The target was a bacterial thiamine pyrophosphate enzyme N-terminal TPP-binding domain-containing protein.

Target sequence: MSANKITGRSAFLALLKDEGITHLFGNPGTTELPIMDALSEHTDLNYLMSMQESLVVYMAEGYSRASGKLSACNVHVAPGLGNAMGAIYAAKFANTPIIITAGQQELGHGLTEPLLYDSLVPMAEPLVKWAVEVTRLQDLPRIVRRAAKIAMTPPMGPVFISLPGDILNEEDALELGSRTRIQTKVCPTEET

Starting minibinder sequence: HSAKRAMYEFNASDLESARQQMLERAQELEDEGDDDDENEINIEVLLMAADGARETLQEIREKI

Computed backbone of the complex, before any changes:
């Protein structure tokens, strides 16, 4: 069975689609450019931009509420998340399932430039059912599937995923959809 | 009780403003007259999101 190499950004979008998400709302910044690039490979996803992060979250909440479908939104780093907290609270109050994502500085920045790296998970944690940061590309499929499950399990509500830029740019073999009964091993091929 | 009401009223005002912006954006897309599929999808999405926002707003206002 051949490995299917994919970037984190394209895998993220494919995983959202696998969970039935058709609409993504966002205010893209520099850390979100990888997702914007990957959208050209996923033309069946609809991306609706707003310059206000609170409006991004309110659109996702309203769409999910009216459609009965899980939706996703993307805000820009810690300032974007801070601007959206009121809207996230409204989604929590209304029990509306949405996946909220924020771009994060590359994982190494926290060690070298602490002022540019913020701990996004603690900011979101009080307002969502689950908050997580992706620290390994190989964890991305499990994280997205779990986030969708948590959001859609009553009482439904928002879930937060922090997406560091180096995860979105990394490329590897990933198992995106699952036939868990068919996971015969592919021996790891040598990568030197 | 009255602090909770102030919080709900603030959140309701913020959401109502967002709902109006969704409706204004949809109207702007209609006024542009561009009938491509993406515009029509975006108008539909904005109107649906505004309708969902209205439902959430009603829920918040019921808490008084």

All structures and effects on binding described here were computed with a model, and none was measured.

## Mutant 1: A53V

Ala53, on the binder's second helix, lightly touched the target's Glu61 and Gly62. Predicted engagement of the target by the A53V mutant persisted essentially unchanged, and the starting sequence remained the working design. Valine reached target Tyr58, so there appeared to be room for a slightly larger side chain but little reward for filling it.

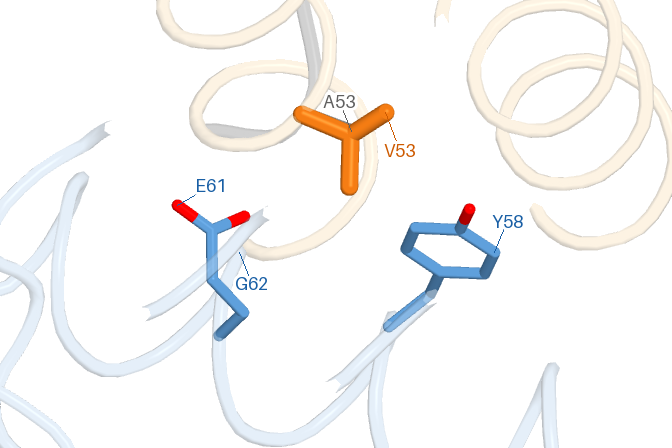
A53V, with the old side chain in gray, the new one in orange, and target Tyr58, Glu61 and Gly62 in blue. Only one of the repeated predictions is pictured each time, with dashes for its possible hydrogen bonds; some don't hold up in repeat predictions, and the text doesn't count them.

## Mutant 2: N11Q/I41S/A49W

Binder Asn11, on the first helix, hydrogen-bonded to the backbone of target Gly86. On the second helix, Ile41 grazed target His23 and Asn46, while Ala49 nestled against target Met59, Gly62 and Tyr63. The mutant was predicted to be a far looser binder than the working design and was discarded. It could not be placed reliably on the target. Tryptophan probably overfilled the alanine's space, although the other changes may have contributed.

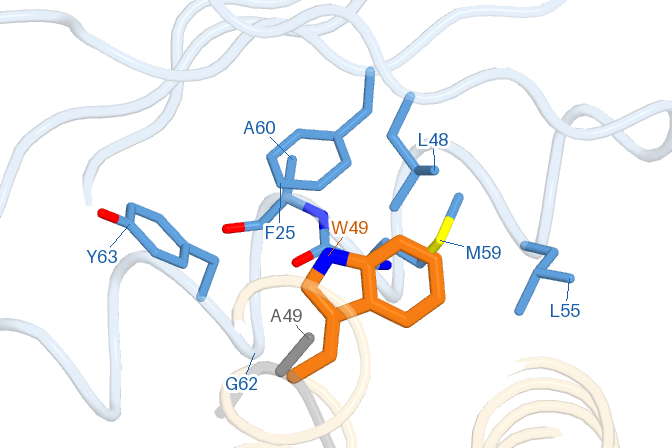
A49W laid onto the earlier design's pose, among target residues including Phe25, Met59, Gly62 and Tyr63.

## Mutant 3: Q21L/I41Y/I60Y

Binder Gln21 hydrogen-bonded to target Gln52 and lay against Leu55. Binder Ile41 skimmed target His23 and Asn46, and Ile60 rested on target Phe93. The sequence containing Q21L/I41Y/I60Y was predicted to bind much more loosely and was dropped. The binder shifted, bringing Tyr41 near target Phe93 and Tyr60 into a hydrogen bond with the backbone of target Met49. Contacts with target Gly86 and Ala94 disappeared, suggesting that the original arrangement could not accommodate all three changes.

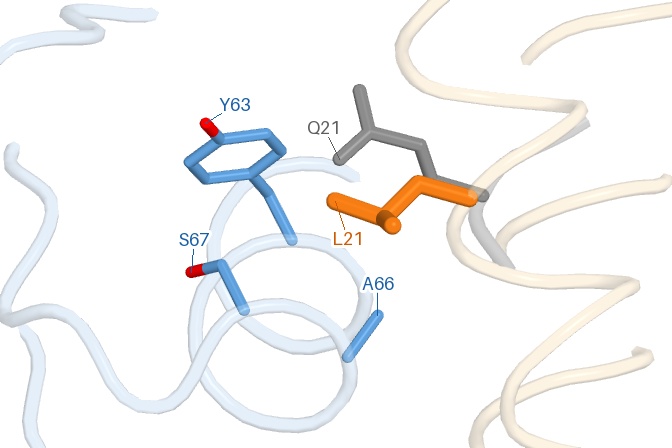
Q21L near target Tyr63, Ala66 and Ser67, with the old binder laid onto the new pose.

## Mutant 4: Q21N

This change shortened the first-helix amide that met target Gln52 and Leu55. Its predicted consequence was preserved binding, and the working design kept glutamine. Asparagine stayed against Leu55 but lost the hydrogen bond to Gln52, which therefore seemed to contribute little.

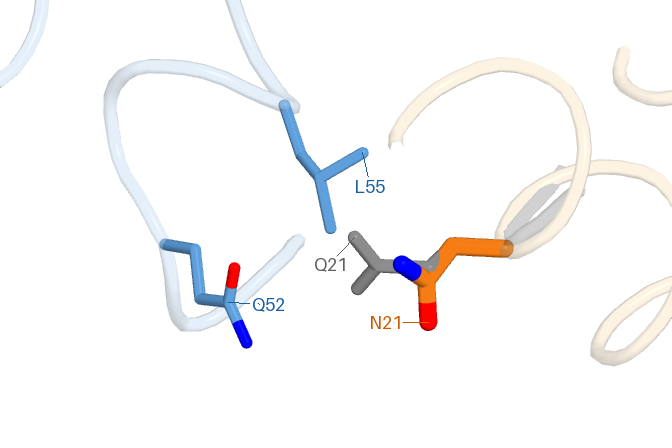
Q21N beside target Gln52 and Leu55.

## Mutant 5: A49G

Binder Ala49 sat against target Met59, Gly62 and Tyr63. With A49G, the binder ranked far below the working design in predicted binding, so alanine stayed. No dependable bound structure emerged to explain the result. Glycine may have both left a gap and made the second helix less stable.

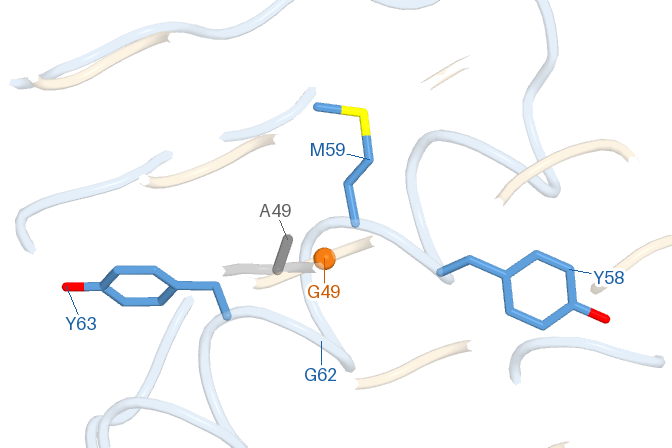
A49G with target Tyr58, Met59, Gly62 and Tyr63.

## Mutant 6: M7F/R25M/E59D

On the binder's first helix, Met7 leaned on target Tyr89, while Arg25 had no consistent partner. On the second, Glu59 formed a salt bridge with target Arg65 and touched Phe93. When these changes were made, predicted binding went up, and the mutant became the working design.

Phe7 met Tyr89, Met25 brushed target Met49, Leu55 and Met59, and Asp59 kept the salt bridge while giving up Phe93. An aromatic partner for Tyr89 may have helped, as may removing a charge beside a nonpolar patch, but no change was tested alone.

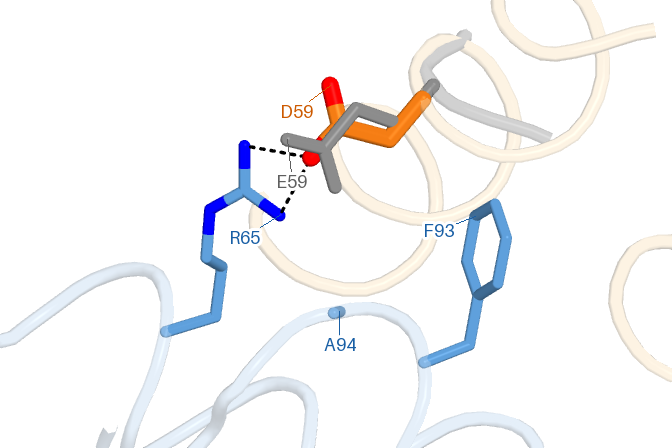
E59D with target Arg65, Phe93 and Ala94.

## Mutant 7: F7Y/D14N/D59E

Binder Phe7 contacted target Tyr89, Asp14 lay against and hydrogen-bonded to target Tyr58, and Asp59 paired with target Arg65. Modelled engagement of the target by this mutant waned, and it was set aside. Tyr7 still met Tyr89, and Glu59 held the salt bridge and regained target Phe93, but Asn14 scarcely reached Tyr58. Hydrogen bonds from binder Asn11 and Thr56 to target Gly86 and Arg65, respectively, also vanished. A carboxylate may suit the Tyr58 hydroxyl better than an amide, though that change was not isolated.

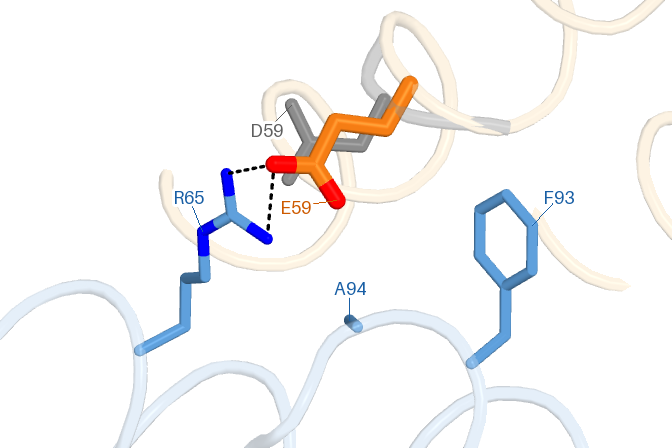
D59E with target Arg65, Phe93 and Ala94.

## Mutant 8: N11L

In the working design, Asn11 hydrogen-bonded to target Tyr58 and to the backbone of target Gly86. The N11L mutant was predicted to be a tighter binder and became the new working design. Leucine gave up these bonds and settled against target Gly86, Tyr89 and Ala90. Burying an amide costs it its bonds to water, so a hydrophobic side chain probably gained more in this largely nonpolar site.

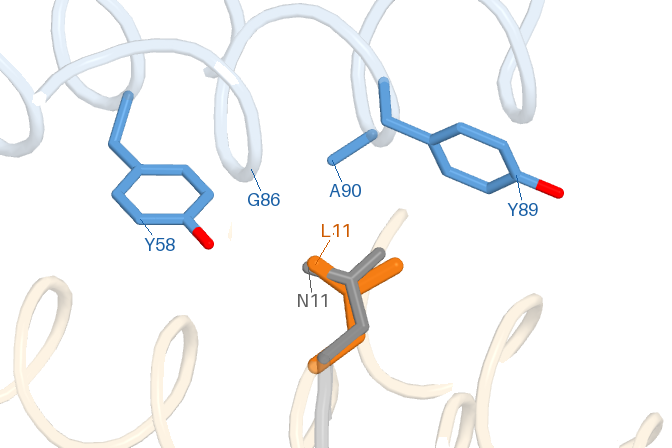
N11L among target Tyr58, Gly86, Tyr89 and Ala90.

## Mutant 9: L11F

Binder Leu11 occupied the space beside target Gly86, Tyr89 and Ala90. The sequence containing L11F was computed to bind more loosely, and leucine was retained. Phenylalanine contacted Tyr89 and Ala90 but no longer Gly86. Shape seemed to matter as well as hydrophobicity, with a flat ring fitting less closely than a branched chain.

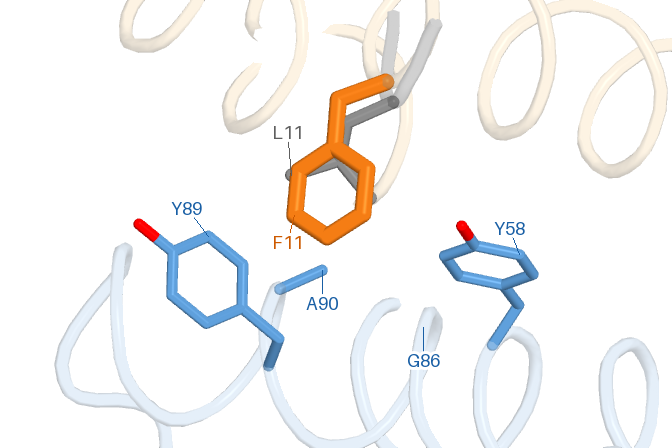
L11F among target Tyr58, Gly86, Tyr89 and Ala90.

## Mutant 10: Y8Q/E55A/D59T

Binder Tyr8 rested on target Phe93, while Glu55 and Asp59 both formed salt bridges with target Arg65. The predicted consequence of replacing them was weakened binding, and the changes were not kept. Gln8 found no steady partner, although Thr59 touched Phe93. Arg65 now hydrogen-bonded to Thr59 and the Ala55 backbone. These neutral contacts probably could not make up for the lost charge pairing, the lost aromatic contact, or both.

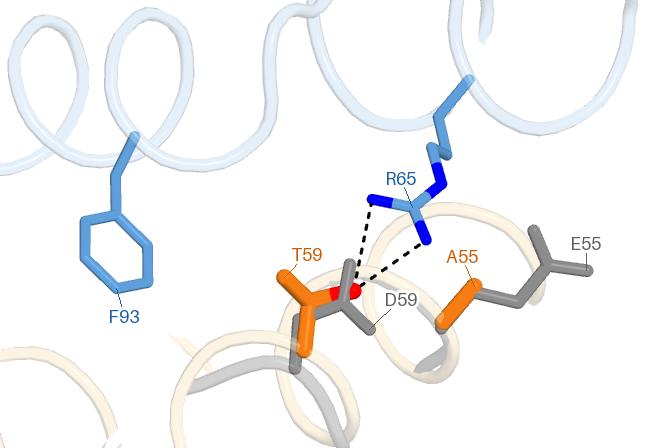
D59T and E55A with target Arg65 and Phe93.

## Mutant 11: A49G

In the working design, now carrying M7F/N11L/R25M/E59D, Ala49 still lay against target Met59, Gly62 and Tyr63. With A49G, the binder ranked below the working design in predicted binding, and alanine was kept. Glycine made only faint contact with those residues, and new contacts from binder Tyr8 to target Tyr89 and binder Met48 to target Ala66 did not compensate. The penalty was milder than before, perhaps because the improved interface held better elsewhere.

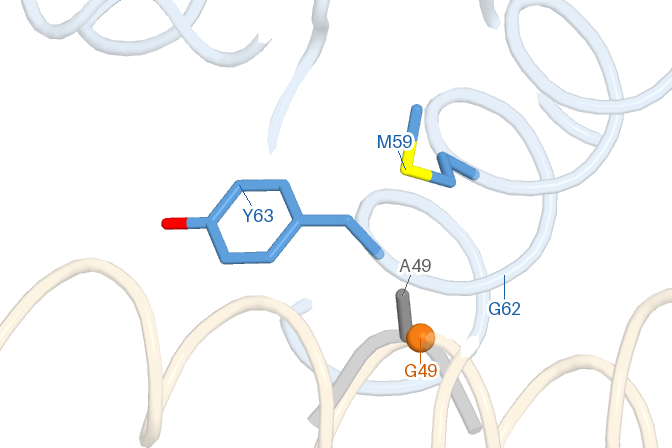
A49G facing target Met59, Gly62 and Tyr63.

## Mutant 12: I41D/A53V/K63E

Along the binder's second helix, Ile41 grazed target His23 and Asn46, Ala53 grazed target Glu61 and Gly62, and Lys63 lay on target Phe93. When all three were changed, predicted binding stayed about level, and the working design stood. Asp41 remained marginal, Val53 again reached target Tyr58, and Glu63 kept the Phe93 contact, while binder Tyr8 moved from Phe93 to target Tyr89. Charge at binder positions 41 and 63 seemed to matter little.

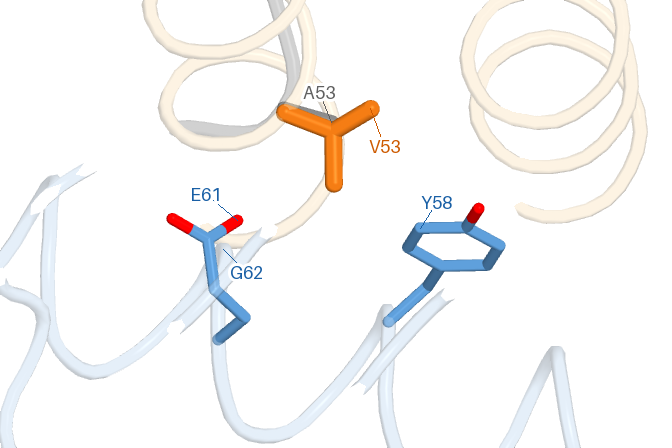
A53V with target Tyr58, Glu61 and Gly62.

## Mutant 13: L15P/M22I/A53V

On the binder's first helix, Leu15 contacted target Tyr58, and Met22 spanned target Leu55, Tyr58 and Met59. Binder Ala53 just reached target Glu61 and Gly62. Predicted engagement by this mutant waned sharply, and it was rejected. Pro15 and Val53 both touched Tyr58, whereas Ile22 lost it. Since A53V had been tolerated before, the likelier causes were proline, which interrupts helical hydrogen bonding, and the shorter reach of isoleucine.

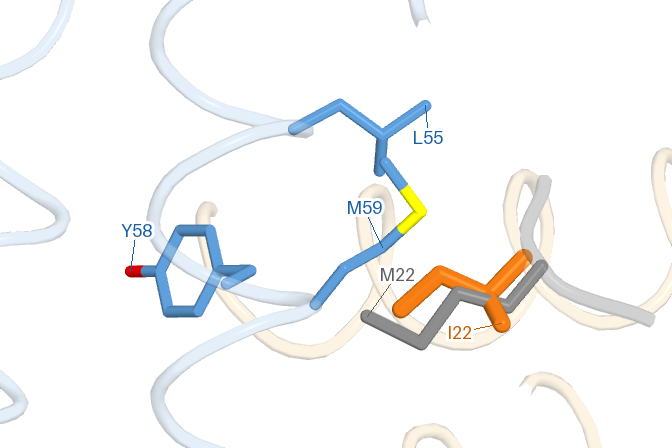
M22I with target Leu55, Tyr58 and Met59.

## Mutant 14: L15Y/E55Q/K63A

Binder Leu15 rested on target Tyr58, Glu55 paired with target Arg65, and Lys63 touched target Phe93. The mutant was predicted to be about as tight a binder as the working design and was not adopted. Tyr15 lay against target Tyr58, Glu61 and Ala90, hydrogen-bonding to Glu61 and the backbones of Tyr58 and Gly62. Gln55 and Ala63 kept their neighbours, but the salt bridge at position 55 was gone. Gains and losses may have cancelled.

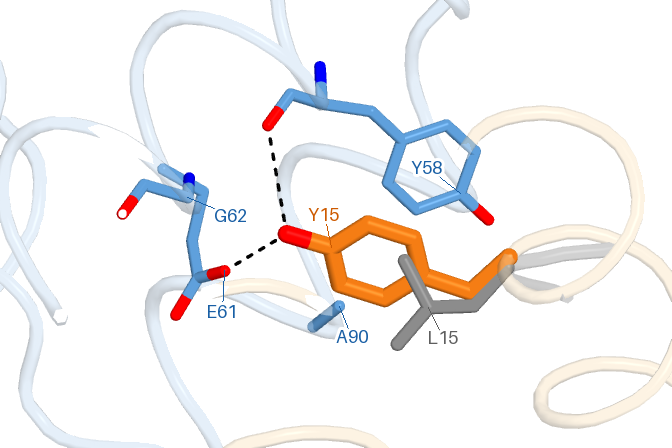
L15Y among target Tyr58, Glu61, Gly62 and Ala90.

## Mutant 15: A18G/L46T/D59P

Binder Ala18 sat against target Tyr58, Leu46 against target Leu48, and Asp59 bridged to target Arg65. The sequence containing A18G/L46T/D59P was predicted to bind far more loosely and was discarded. All of those interactions disappeared, and binder Thr56 lost its hold on target Arg65 and Ala94. Glycine in the first helix and proline in the second may also have destabilized the scaffold, but the effects could not be separated.

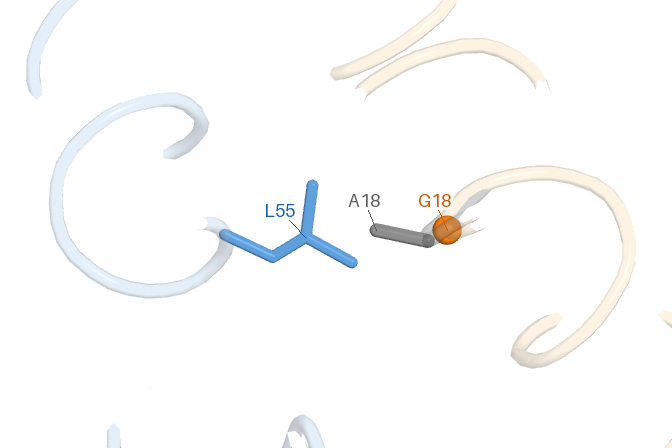
A18G near target Leu55, with the old binder laid onto the new pose.

## Mutant 16: F7Y/L15F/M22R

Binder Phe7 met target Tyr89, Leu15 met target Tyr58, and Met22 covered target Leu55, Tyr58 and Met59. The computed consequence was greatly weakened binding, and the working design was unchanged. No trustworthy placement was found, so contacts offered no explanation. Because an aromatic residue had been accommodated at position 15, arginine's charge in a hydrophobic patch was a plausible cause, though neither other change was excluded.

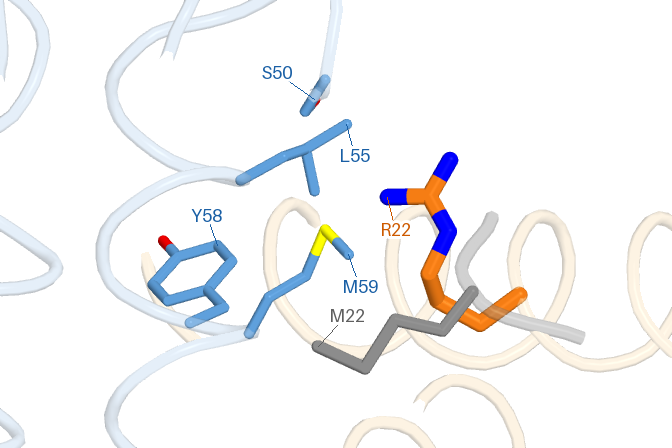
M22R with target Ser50, Leu55, Tyr58 and Met59.

## Mutant 17: F7I/M48L/G52A

Binder Phe7 lay on target Tyr89. On the second helix, Met48 contacted target Tyr63 and Ser67, while Gly52 skimmed target Glu61, Gly62, Arg65 and Ala66. With these changes, the binder ranked below the working design in predicted binding and was dropped. Ile7 kept Tyr89, Leu48 lost both of methionine's partners, and Ala52 pressed against Gly62, Arg65 and Ala66. Binder Leu11, Val45 and Ala49 also lost contacts, so the added methyl may have pushed the surfaces apart, although the other changes could share the blame.

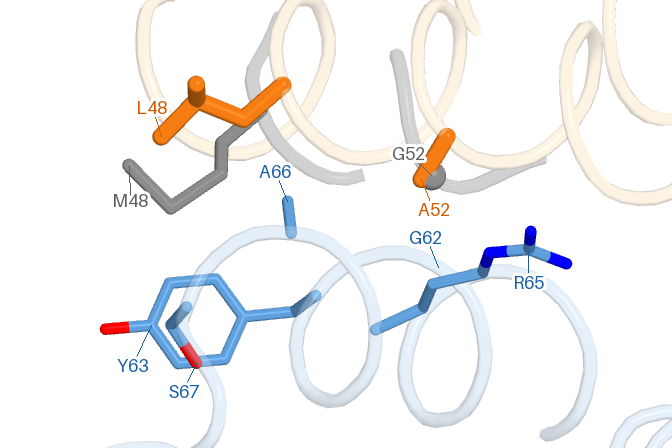
G52A and M48L with target Gly62, Tyr63, Arg65, Ala66 and Ser67.

## Mutant 18: I60W

Ile60, near the end of the binder's second helix, rested on target Phe93. When it became tryptophan, predicted binding went down steeply, and isoleucine was retained. Trp60 reached both Phe93 and target Ala90, while binder Thr56 no longer lay closely against target Glu61. The bulky ring may have strained the local fit, but these modest contact differences did not explain so large a loss.

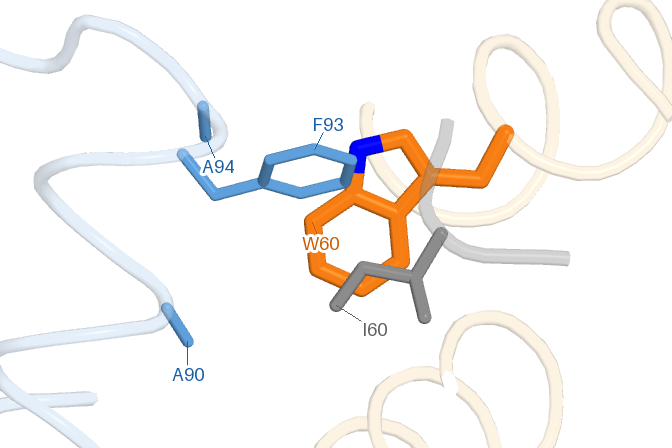
I60W with target Ala90, Phe93 and Ala94.

## What the predictions favored

The best design overall was mutant 8, which carried M7F/N11L/R25M/E59D. It was predicted to bind better than the starting sequence, with a confidently modelled interface.

Final sequence: HSAKRAFYEFLASDLESARQQMLEMAQELEDEGDDDDENEINIEVLLMAADGARETLQDIREKI

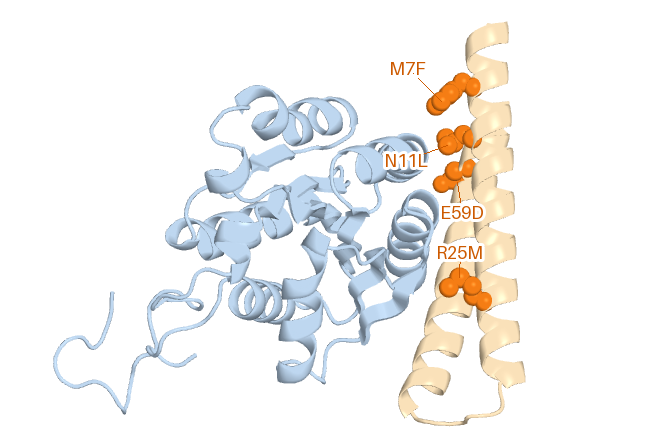
The final complex, with the target in pale blue, the binder in pale orange and side chains that differ from the start as orange spheres.

Along the binder's first helix, the predictions favored a mostly hydrophobic face. Phe7 and Tyr8 met target Tyr89 and Phe93, while Leu15, Ala18 and Met22 gathered around target Tyr58, with Asp14 supplying a hydrogen bond. The clearest gain came at binder position 11, where leucine outperformed both asparagine and phenylalanine.

Along the second helix, they favored alanine at position 49, opposite target Gly62. Binder Val45, Leu46, Met48 and Ile60 supplied nonpolar contacts, Thr56 hydrogen-bonded to target Glu61 and Arg65, and acidic residues at binder positions 55 and 59 paired with Arg65. Binder positions 21, 41, 53 and 63 accepted some variation without benefit.

The predictions disfavored glycine at binder position 49 and tryptophan at 60. On the less direct evidence of combined changes, they also argued against bulk at 49, charge at 22, loss of the carboxylate at 14, and proline within either helix.